# Reading an antibody interface on Flavobacterium DNA topoisomerase IV

A tyrosine on a strand of the target lies where the heavy and light chains of an antibody Fv both reach it. The target is DNA topoisomerase IV from Flavobacterium, possibly just one domain of it. Every structure and binding change here is computed, not measured.

Target: MKNISSFILMLLFISCAKSQSIDCKKVHIGNFELNSKVSGKTKIVRTEKYQFETNEFMNVKSRYDIVWIDDCHYELRNRKLLSGTDKYNGEPTDIFKIEIVKIEGSKIFVKTSANFAKEVYDGEIDIVK

Starting Fv: VH: EVQLQQSGAELVRPGSSVKISCKGSGYDFLSNLMNWVKQRPGQGLEWIGQIVPSSGITNYNGKFKGKATLTADKSSSTAYMQLSSLTSEDSAVYFCASLHHTIFTYEIFWGQGTSVTVSS VL: DIVLTQSPASLTVSLGQRATISCRASESVYDQGIDYLHWYQQKPGQPPKLLIYRASRLDSGIPARFSGSGSRTDFTLTINPVEADDVATYYCQQNFLRRWTFGGGTKLEIK

A model of the two together, with the target as the first chain:
């Protein structure tokens, strides 16, 4: 009987340590920037239904549908080109999957994957006014 | 069928200029980065610079600043490299290379090369 | 600019054996899960042909006897087994921060 009580207290401490949450809802809507070694700076405007992207380096503007799977996981789907021409850039069925792993100050740390690739990449997104 | 078709061989005199073209077809010219590479006979590969055809932004190897000028014509899907003040050291094969580079994608296409001979 | 030092400058191997080519970068070419280091094959009179991108990814249509390994500053191209068609010059290339440099090249010959 006494050993069961000690075991329960130890498990409760482990559970409490593992149940930390990230306030991901505060970045569901707003303005952001992504600075990529690949494609330069992308300005991001996120609304309830859409993520709008502007990249001046590539001179392209696009829009994605944004779908939140849960508070800290979202998908970008159905890319539409708003300006520029990149008709060979991706497929209509492409889905980008983003996991928010940490928010520190004005930085969002993410893991990015896609339904057409095996790799998972780390990324950083800046929160902007 | 992606193609990068470069202009033909050039035989030119010292002190003159030459303009080499690279016409892209079968892909979205404006979604890629156009690079230029020099190779002297029996030598390695040397990057000259890059142009982003969609924005016109250029980036040069410092060795080629003042030597090479990169431009692009969106309507004809053609990139150009002008070489100025030619010397025998500019005699080489010049390649264009069109890179599609995203976080998930690395795809490159090469032109056939353009031979430039600077004769005395 | 990032200097790539390739070794050896030339390499002679027997058919069916392993060839190993080294590329060392003067600075890391790694960022956020990506090594910006690529391997090319070039035969006389031809443009370079991409073999391996991002250190270890095999380009479409390239035989699995080509492989790449390493990260950050130290990279290796392996050809195993070497076939007659592999007689060529091999270059490593980096495009970190969208600026390119090439290694000095390695000539592969069959004895």
């Amino acid at each position: 009987m006494k050993n069961i009580s000690s075991f329960i207290l130890m498990l409760l401490f482990i559970s409490c340590a593992k149940s930390q949450s990230i306030d991901c809802k505060k970045v569901h809507i707003g303005n952001f920037e992504l600075n990529s070694k690949v494609s330069g700076k992308t300005k991001i405007v996120r609304t309830e239904k859409y993520q709008f992207e502007t990249n001046e380096f590539m001179n392209v503007k696009s829009r994605y549908d944004i779908v939140w799977i849960d508070d800290c996981h979202y998908e970008l789907r159905n890319r539409k080109l708003l300006s520029g021409t990149d008709k060979y850039n991706g497929e209509p069925t492409d889905i980008f999957k983003i996991e928010i792993v940490k928010i520190e100050g004005s930085k969002i740390f993410v893991k990015t994957s896609a339904n057409f690739a095996k790799e998972v990449y780390d990324g950083e997104i800046d929160i902007v006014k | 069928e992606v193609q990068l078709q470069q202009s033909g061989a050039e035989l030119v005199r010292p002190g003159s200029s030459v303009k080499i073209s690279c016409k892209g077809s079968g892909y979205d010219f404006l979604s890629n980065l156009m690079n230029w590479v020099k190779q002297r006979p029996g030598q390695g590969l040397e990057w000259i610079g890059q142009i982003v055809p969609s924005s016109g932004i250029t980036n040069y190897n410092g060795k080629f600043k003042g030597k090479a000028t990169l431009t692009a014509d969106k309507s004809s899907s053609t990139a150009y490299m002008q070489l100025s003040s030619l010397t025998s050291e500019d005699s080489a094969v010049y390649f264009c290379a069109s890179l599609h580079h995203t976080i998930f994608t690395y795809e490159i296409f090469w032109g056939q090369g353009t031979s430039v001979t600077v004769s005395s | 600019d990032i200097v790539l030092t390739q070794s050896p400058a030339s390499l002679t191997v027997s058919l069916g054996q392993r060839a190993t080519i080294s590329c060392r970068a003067s600075e890391s070419v790694y960022d956020q899960g990506i090594d910006y280091l690529h391997w090319y094959q070039q035969k006389p009179g031809q443009p370079p042909k991409l073999l391996i991108y991002r250190a270890s990814r095999l380009d479409s249509g390239i035989p699995a006897r080509f492989s790449g390994s390493g990260s950050r500053t130290d990279f290796t191209l392996t050809i195993n087994p070497v076939e007659a068609d592999d007689v060529a010059t091999y270059y490593c290339q980096q495009n970190f921060l969208r600026r390119w440099t090439f290694g000095g090249g390695t000539k592969l010959e069959i004895k």

Binder residues carry H: or L: for the heavy or light chain, and target residues, such as that tyrosine, Y121, have no prefix. Numbering is sequential along each chain, not by an antibody scheme. Each mutant is built on and compared with the working design, the best one so far.

## The F57 loop and E119

H:Y27 grazes Y88, and H:L33 rests on F57 and M58. With Y to V at position H:27 and L to N at position H:33, which way does predicted binding move?

It deteriorates sharply. H:V27 only brushes K87, and H:N33 makes no lasting contact. A polar amide probably covers F57 and M58 poorly, though the lost tyrosine may matter too.

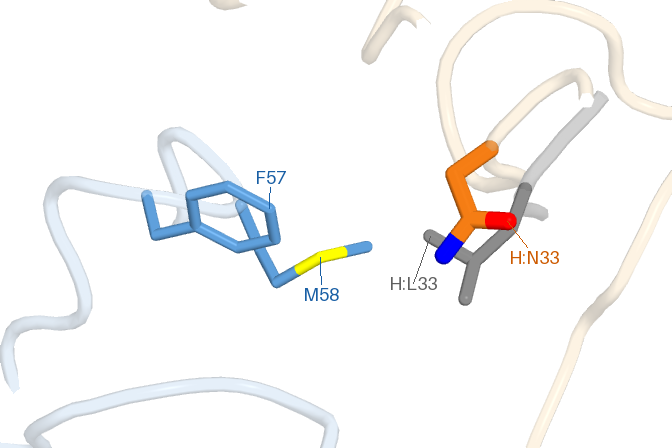
L to N at position H:33 beside F57 and M58, with the old side chain gray, the new one orange and target residues blue. The close-ups each come from a single predicted structure, whose polar contacts are dashed; the discussion ignores those that don't recur across predictions.

H:T102 lightly touches V38 and N89, while L:R57 forms a salt bridge with E119. After T to E at position H:102 and R to K at position L:57, does predicted binding go down?

No, it goes up, and this becomes the working design. L:K57 keeps the salt bridge, and H:E102 has no steady partner. Elsewhere, H:I103 reaches T112, H:F104 reaches E119, and L:Q32 hydrogen-bonds to the E124 backbone. The gain may come from this closer fit, but neither mutation can be credited alone.

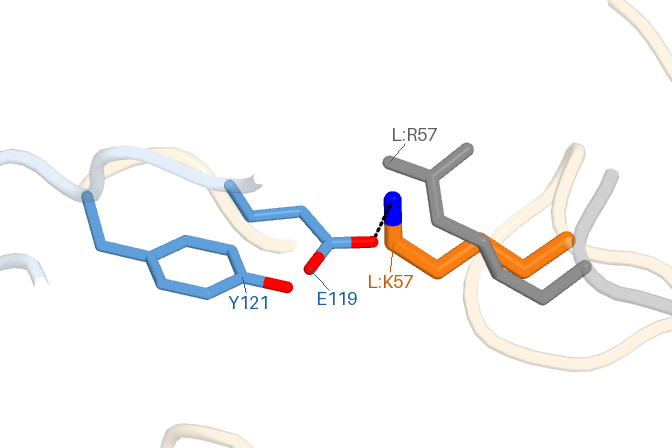
R to K at position L:57, with target E119 and Y121.

H:S54 hydrogen-bonds with M58 and N59, and L:K57 pairs with E119. Suppose S to H at position H:54 and K to L at position L:57 were present: would the modelled binder be poorer?

Yes, so both are dropped. H:H54 bonds to the backbones of E56 and F57, but neighbouring contacts with M58, T85 and K87 disappear. L:L57 still touches E119 but cannot pair with its charge, a plausible cost.

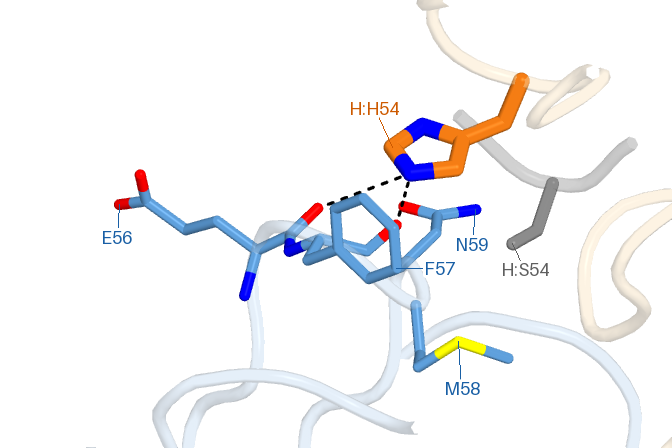
S to H at position H:54, with target E56, F57, M58 and N59.

## The patch around F96 and Y121

H:F104 nestles among F96, T112, S113, A114, F116, A117, E119 and Y121, while H:S54 and L:K57 hold the polar contacts just described. Do S to G at position H:54, F to L at position H:104 and K to S at position L:57 weaken or strengthen the predicted association?

They weaken it greatly, and the mutant is discarded. No reliable binding arrangement emerges, so its contacts cannot be read. Losing a hydroxyl, a ring and a charge could each contribute.

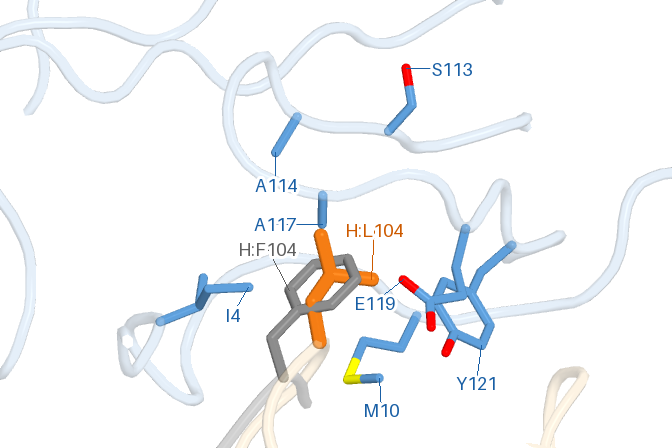
F to L at position H:104, with target residues including S113, A114, A117, E119 and Y121.

H:I57 leans on F57, H:I103 on T112 and Y121, and H:F104 on its broad patch. How does predicted binding respond to I to Y at position H:57, I to A at position H:103 and F to L at position H:104?

It falls steeply, so none is kept. H:Y57 still meets F57, but H:A103 hardly reaches Y121, and H:L104 retains only F96 and Y121. Leucine, though hydrophobic, seems unable to replace the ring's wide, flat surface.

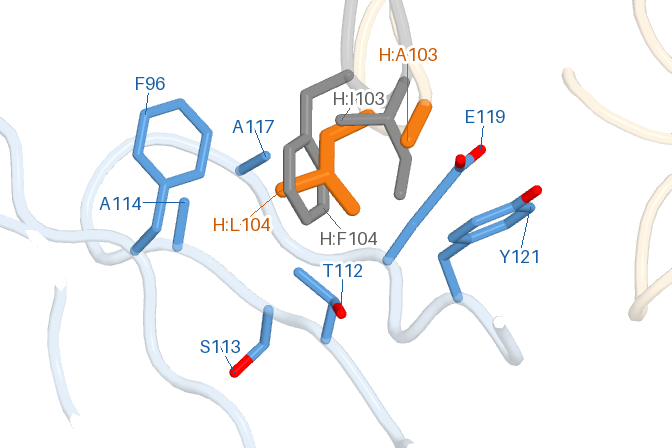
F to L at position H:104 and I to A at position H:103, with target F96, T112, A114 and Y121.

## The K37 and F57 loops

H:S55 hydrogen-bonds to the F57 backbone, H:E107 has no steady target contact, and L:D31 lies against K37. After S to P at position H:55, E to D at position H:107 and D to Y at position L:31, does predicted binding drop?

Yes, drastically, and the working design stands. The complex cannot be modelled with confidence. Proline removes a hydrogen-bond donor and tyrosine removes a negative charge beside K37, but the cause remains uncertain.

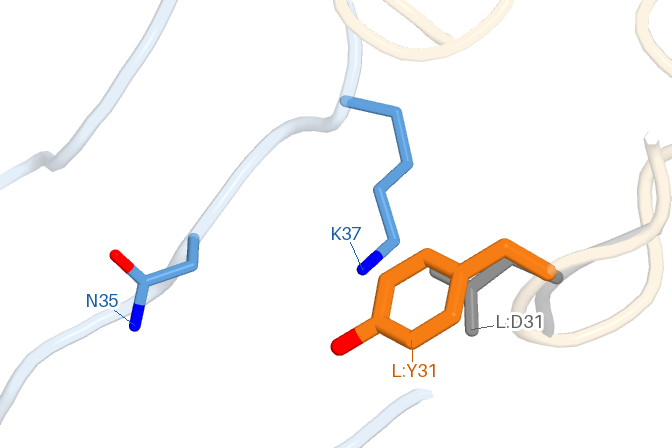
D to Y at position L:31, laid onto the earlier design's pose, with target N35 and K37.

H:V52 sits against F57 and M58, and L:Y36 against K37 and V38. With V to K at position H:52 and Y to R at position L:36, would the binder be expected to do worse?

Yes, far worse, and both are rejected. Again the placement is too uncertain to read. Both mutations presumably put positive charge where it fits badly, one against hydrophobic residues and the other near K37.

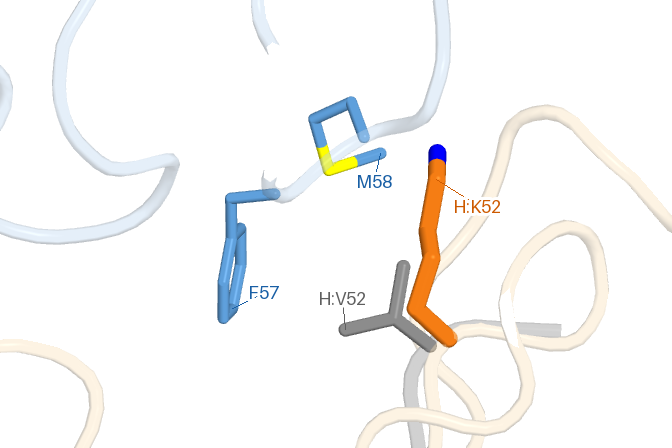
V to K at position H:52, laid onto the earlier design's pose, with target F57 and M58.

L:R54 hydrogen-bonds to Y121, while L:L97 lies against K37 and shares a backbone hydrogen bond with it. Do R to G at position L:54 and L to R at position L:97 weaken or strengthen the modelled association?

They weaken it and are left behind. L:G54 loses Y121, although L:K57 now bonds to that tyrosine. L:R97 keeps only the backbone bond, and H:F104 loses E119. The missing L:R54 side chain or the new positive charge near K37 may be responsible.

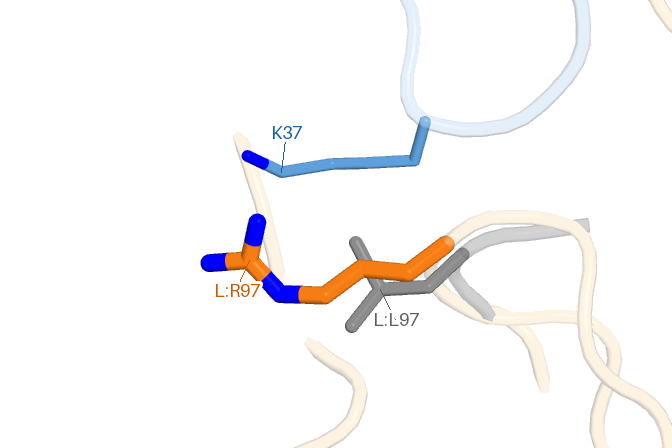
L to R at position L:97, with target K37.

L:Y36 touches K37 and V38, while L:R98 touches V38 and F57 and bonds to K37 backbone to backbone. Which way does predicted binding go with Y to H at position L:36 and R to F at position L:98?

It improves, and both join the working design. L:H36 keeps only V38. L:F98 preserves the backbone bond and spreads over K37, V38, G40 and F57. An uncharged ring probably suits this junction of loops, though the histidine may also help.

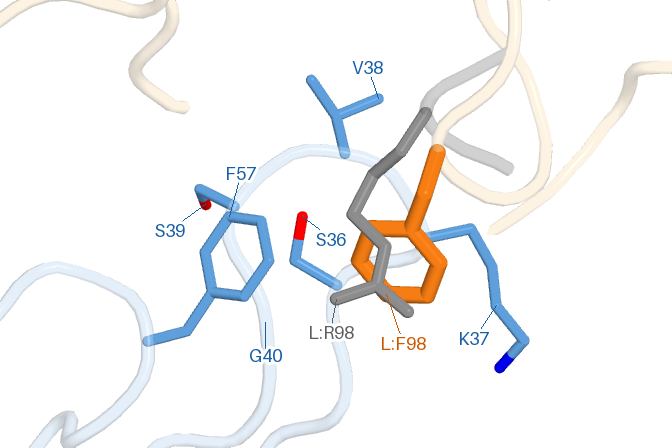
R to F at position L:98, with target K37, V38, G40 and F57.

## The Y121 strand and the rim

H:I103 covers T112 and Y121, next to H:F104 in its patch. After I to F at position H:103 and F to T at position H:104, does predicted binding go down?

Yes, a long way, so neither stays. H:F103 reaches F96, T112 and Y121, but H:T104 merely skims F116 and A117. Light-chain contacts with E119 and E124 also loosen. Apparently a ring one position earlier cannot stand in for H:F104.

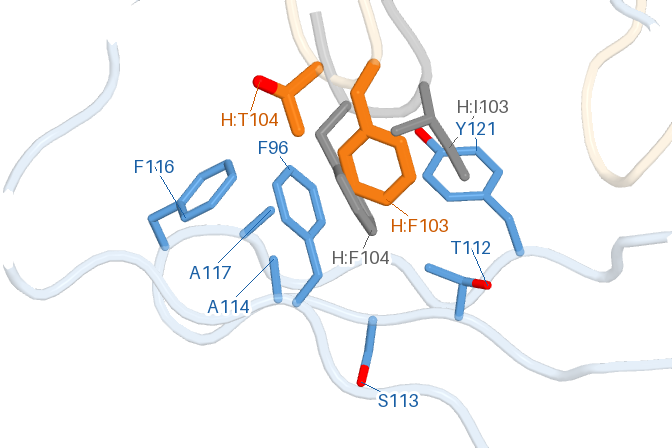
F to T at position H:104 and I to F at position H:103, with target F96, T112, F116, A117 and Y121.

H:L30 rests on T85, and L:G33 shares a backbone hydrogen bond with D122. Suppose L to V at position H:30 and G to I at position L:33 were present: would the modelled binder be poorer?

Yes, much poorer, and the mutant is set aside. H:V30 keeps T85. L:I33 presses on Y121 and D122 but loses the backbone bond, and L:Q32 loses its bond to the E124 backbone. Glycine likely lets this loop approach the strand closely.

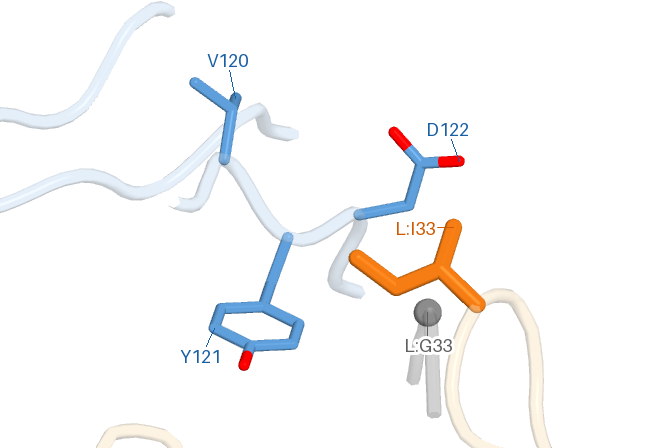
G to I at position L:33, with target V120, Y121 and D122.

L:Q32 touches G123 and bonds to the E124 backbone, while L:F98 spans K37, V38, G40 and F57. Do Q to L at position L:32 and F to L at position L:98 weaken or strengthen the predicted association?

They weaken it severely and are not retained. L:L32 touches D122 and E124 without a hydrogen bond, and L:L98 keeps only V38 and F57, losing the K37 backbone bond. These positions seem to need more than hydrophobicity.

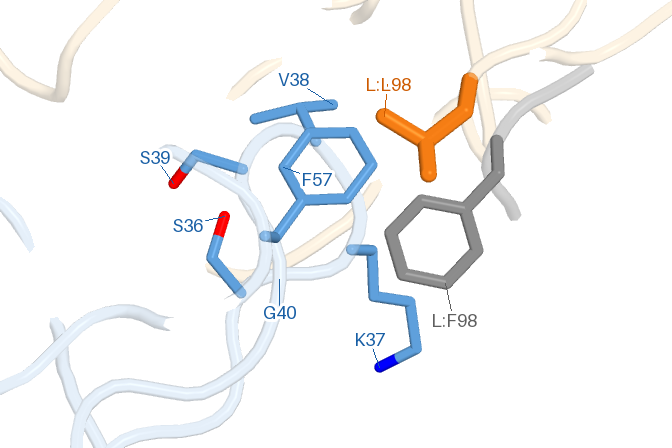
F to L at position L:98, with target K37, V38, G40 and F57.

H:S31 brushes M58, T85 and D86, and H:N59 just reaches F57. What happens to predicted binding with S to L at position H:31 and N to D at position H:59?

It deteriorates, leaving the working design unchanged. H:L31 finds V60 and Y88, while H:D59 has no lasting contact. Hydrogen bonds from H:S54, L:Q32 and L:L97 vanish, suggesting that the Fv shifts, perhaps to accommodate the leucine.

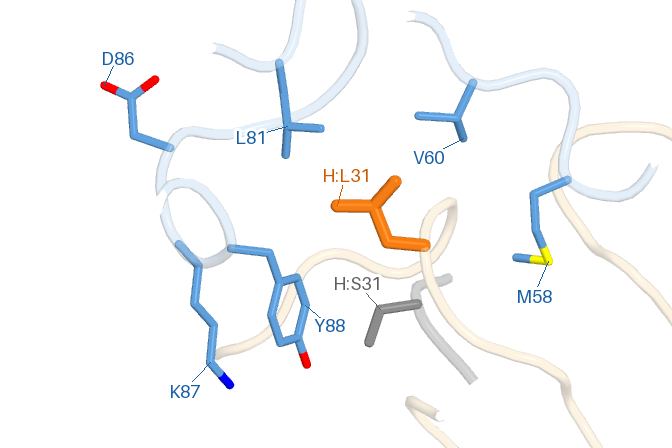
S to L at position H:31, with target M58, V60, D86 and Y88.

H:I103 lies on T112 and Y121, L:F96 and L:L97 lie on K37, and L:L97 also bonds to its backbone. After I to P at position H:103, F to I at position L:96 and L to N at position L:97, does predicted binding fall?

No, it rises, and all three are kept. H:P103 gives up T112 but stays against Y121 and hydrogen-bonds to it through its backbone. L:I96 touches K37 and V38, and L:N97 retains the backbone bond. H:H101 and L:Q32 gain bonds to the V38 and N35 backbones. Proline may steady the loop beside H:F104, though no mutation is tested alone.

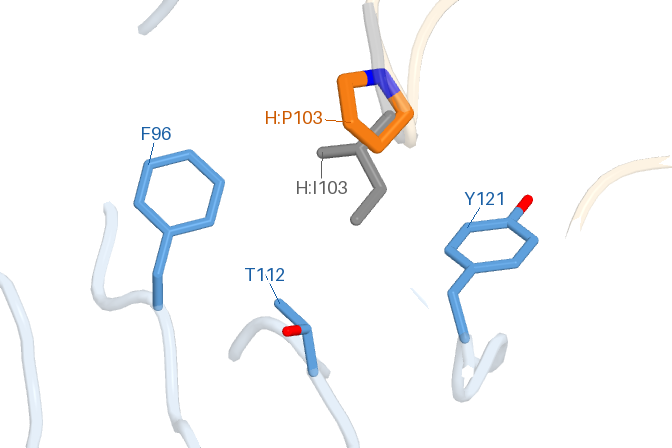
I to P at position H:103, with target F96, T112 and Y121.

## What this target wants

That mutant is the best design overall, with a confidently modelled interface and far better predicted binding than the start. It carries H:E102, H:P103, L:H36, L:K57, L:I96, L:N97 and L:F98.

Final Fv: VH: EVQLQQSGAELVRPGSSVKISCKGSGYDFLSNLMNWVKQRPGQGLEWIGQIVPSSGITNYNGKFKGKATLTADKSSSTAYMQLSSLTSEDSAVYFCASLHHEPFTYEIFWGQGTSVTVSS VL: DIVLTQSPASLTVSLGQRATISCRASESVYDQGIDHLHWYQQKPGQPPKLLIYRASKLDSGIPARFSGSGSRTDFTLTINPVEADDVATYYCQQNINFRWTFGGGTKLEIK

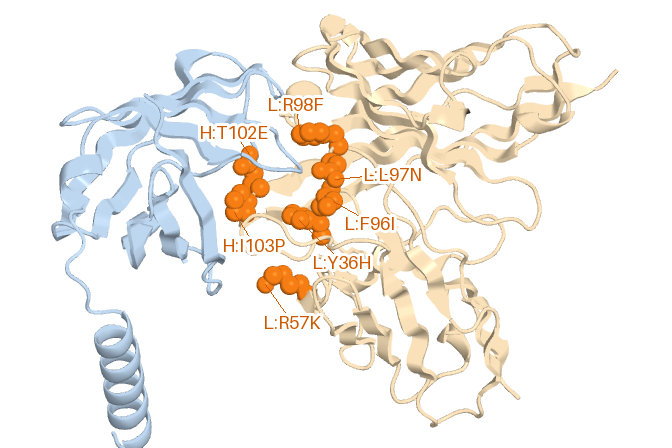
The final complex, with the target pale blue, the binder pale orange and side chains that differ from the start as orange spheres.

Because mutations always come in groups, each preference is an inference. The predictions favor phenylalanine at H:104, against the patch around F96 and Y121, and at L:98, between the K37 and F57 loops. They favor hydrophobic side chains at H:33 and H:52 over F57 and M58, and a positive charge at L:57 for E119. Proline fits at H:103, and histidine, isoleucine and asparagine fit at L:36, L:96 and L:97.

Hydrogen bonds to the target's backbone appear to carry much of the rest, favoring serine at H:54 and H:55, aspartate at L:31, glutamine at L:32 and glycine at L:33. The predictions argue against shrinking either phenylalanine, adding positive charge near K37 or over F57 and M58, and putting bulk at H:31 or L:33, even when it makes new contacts.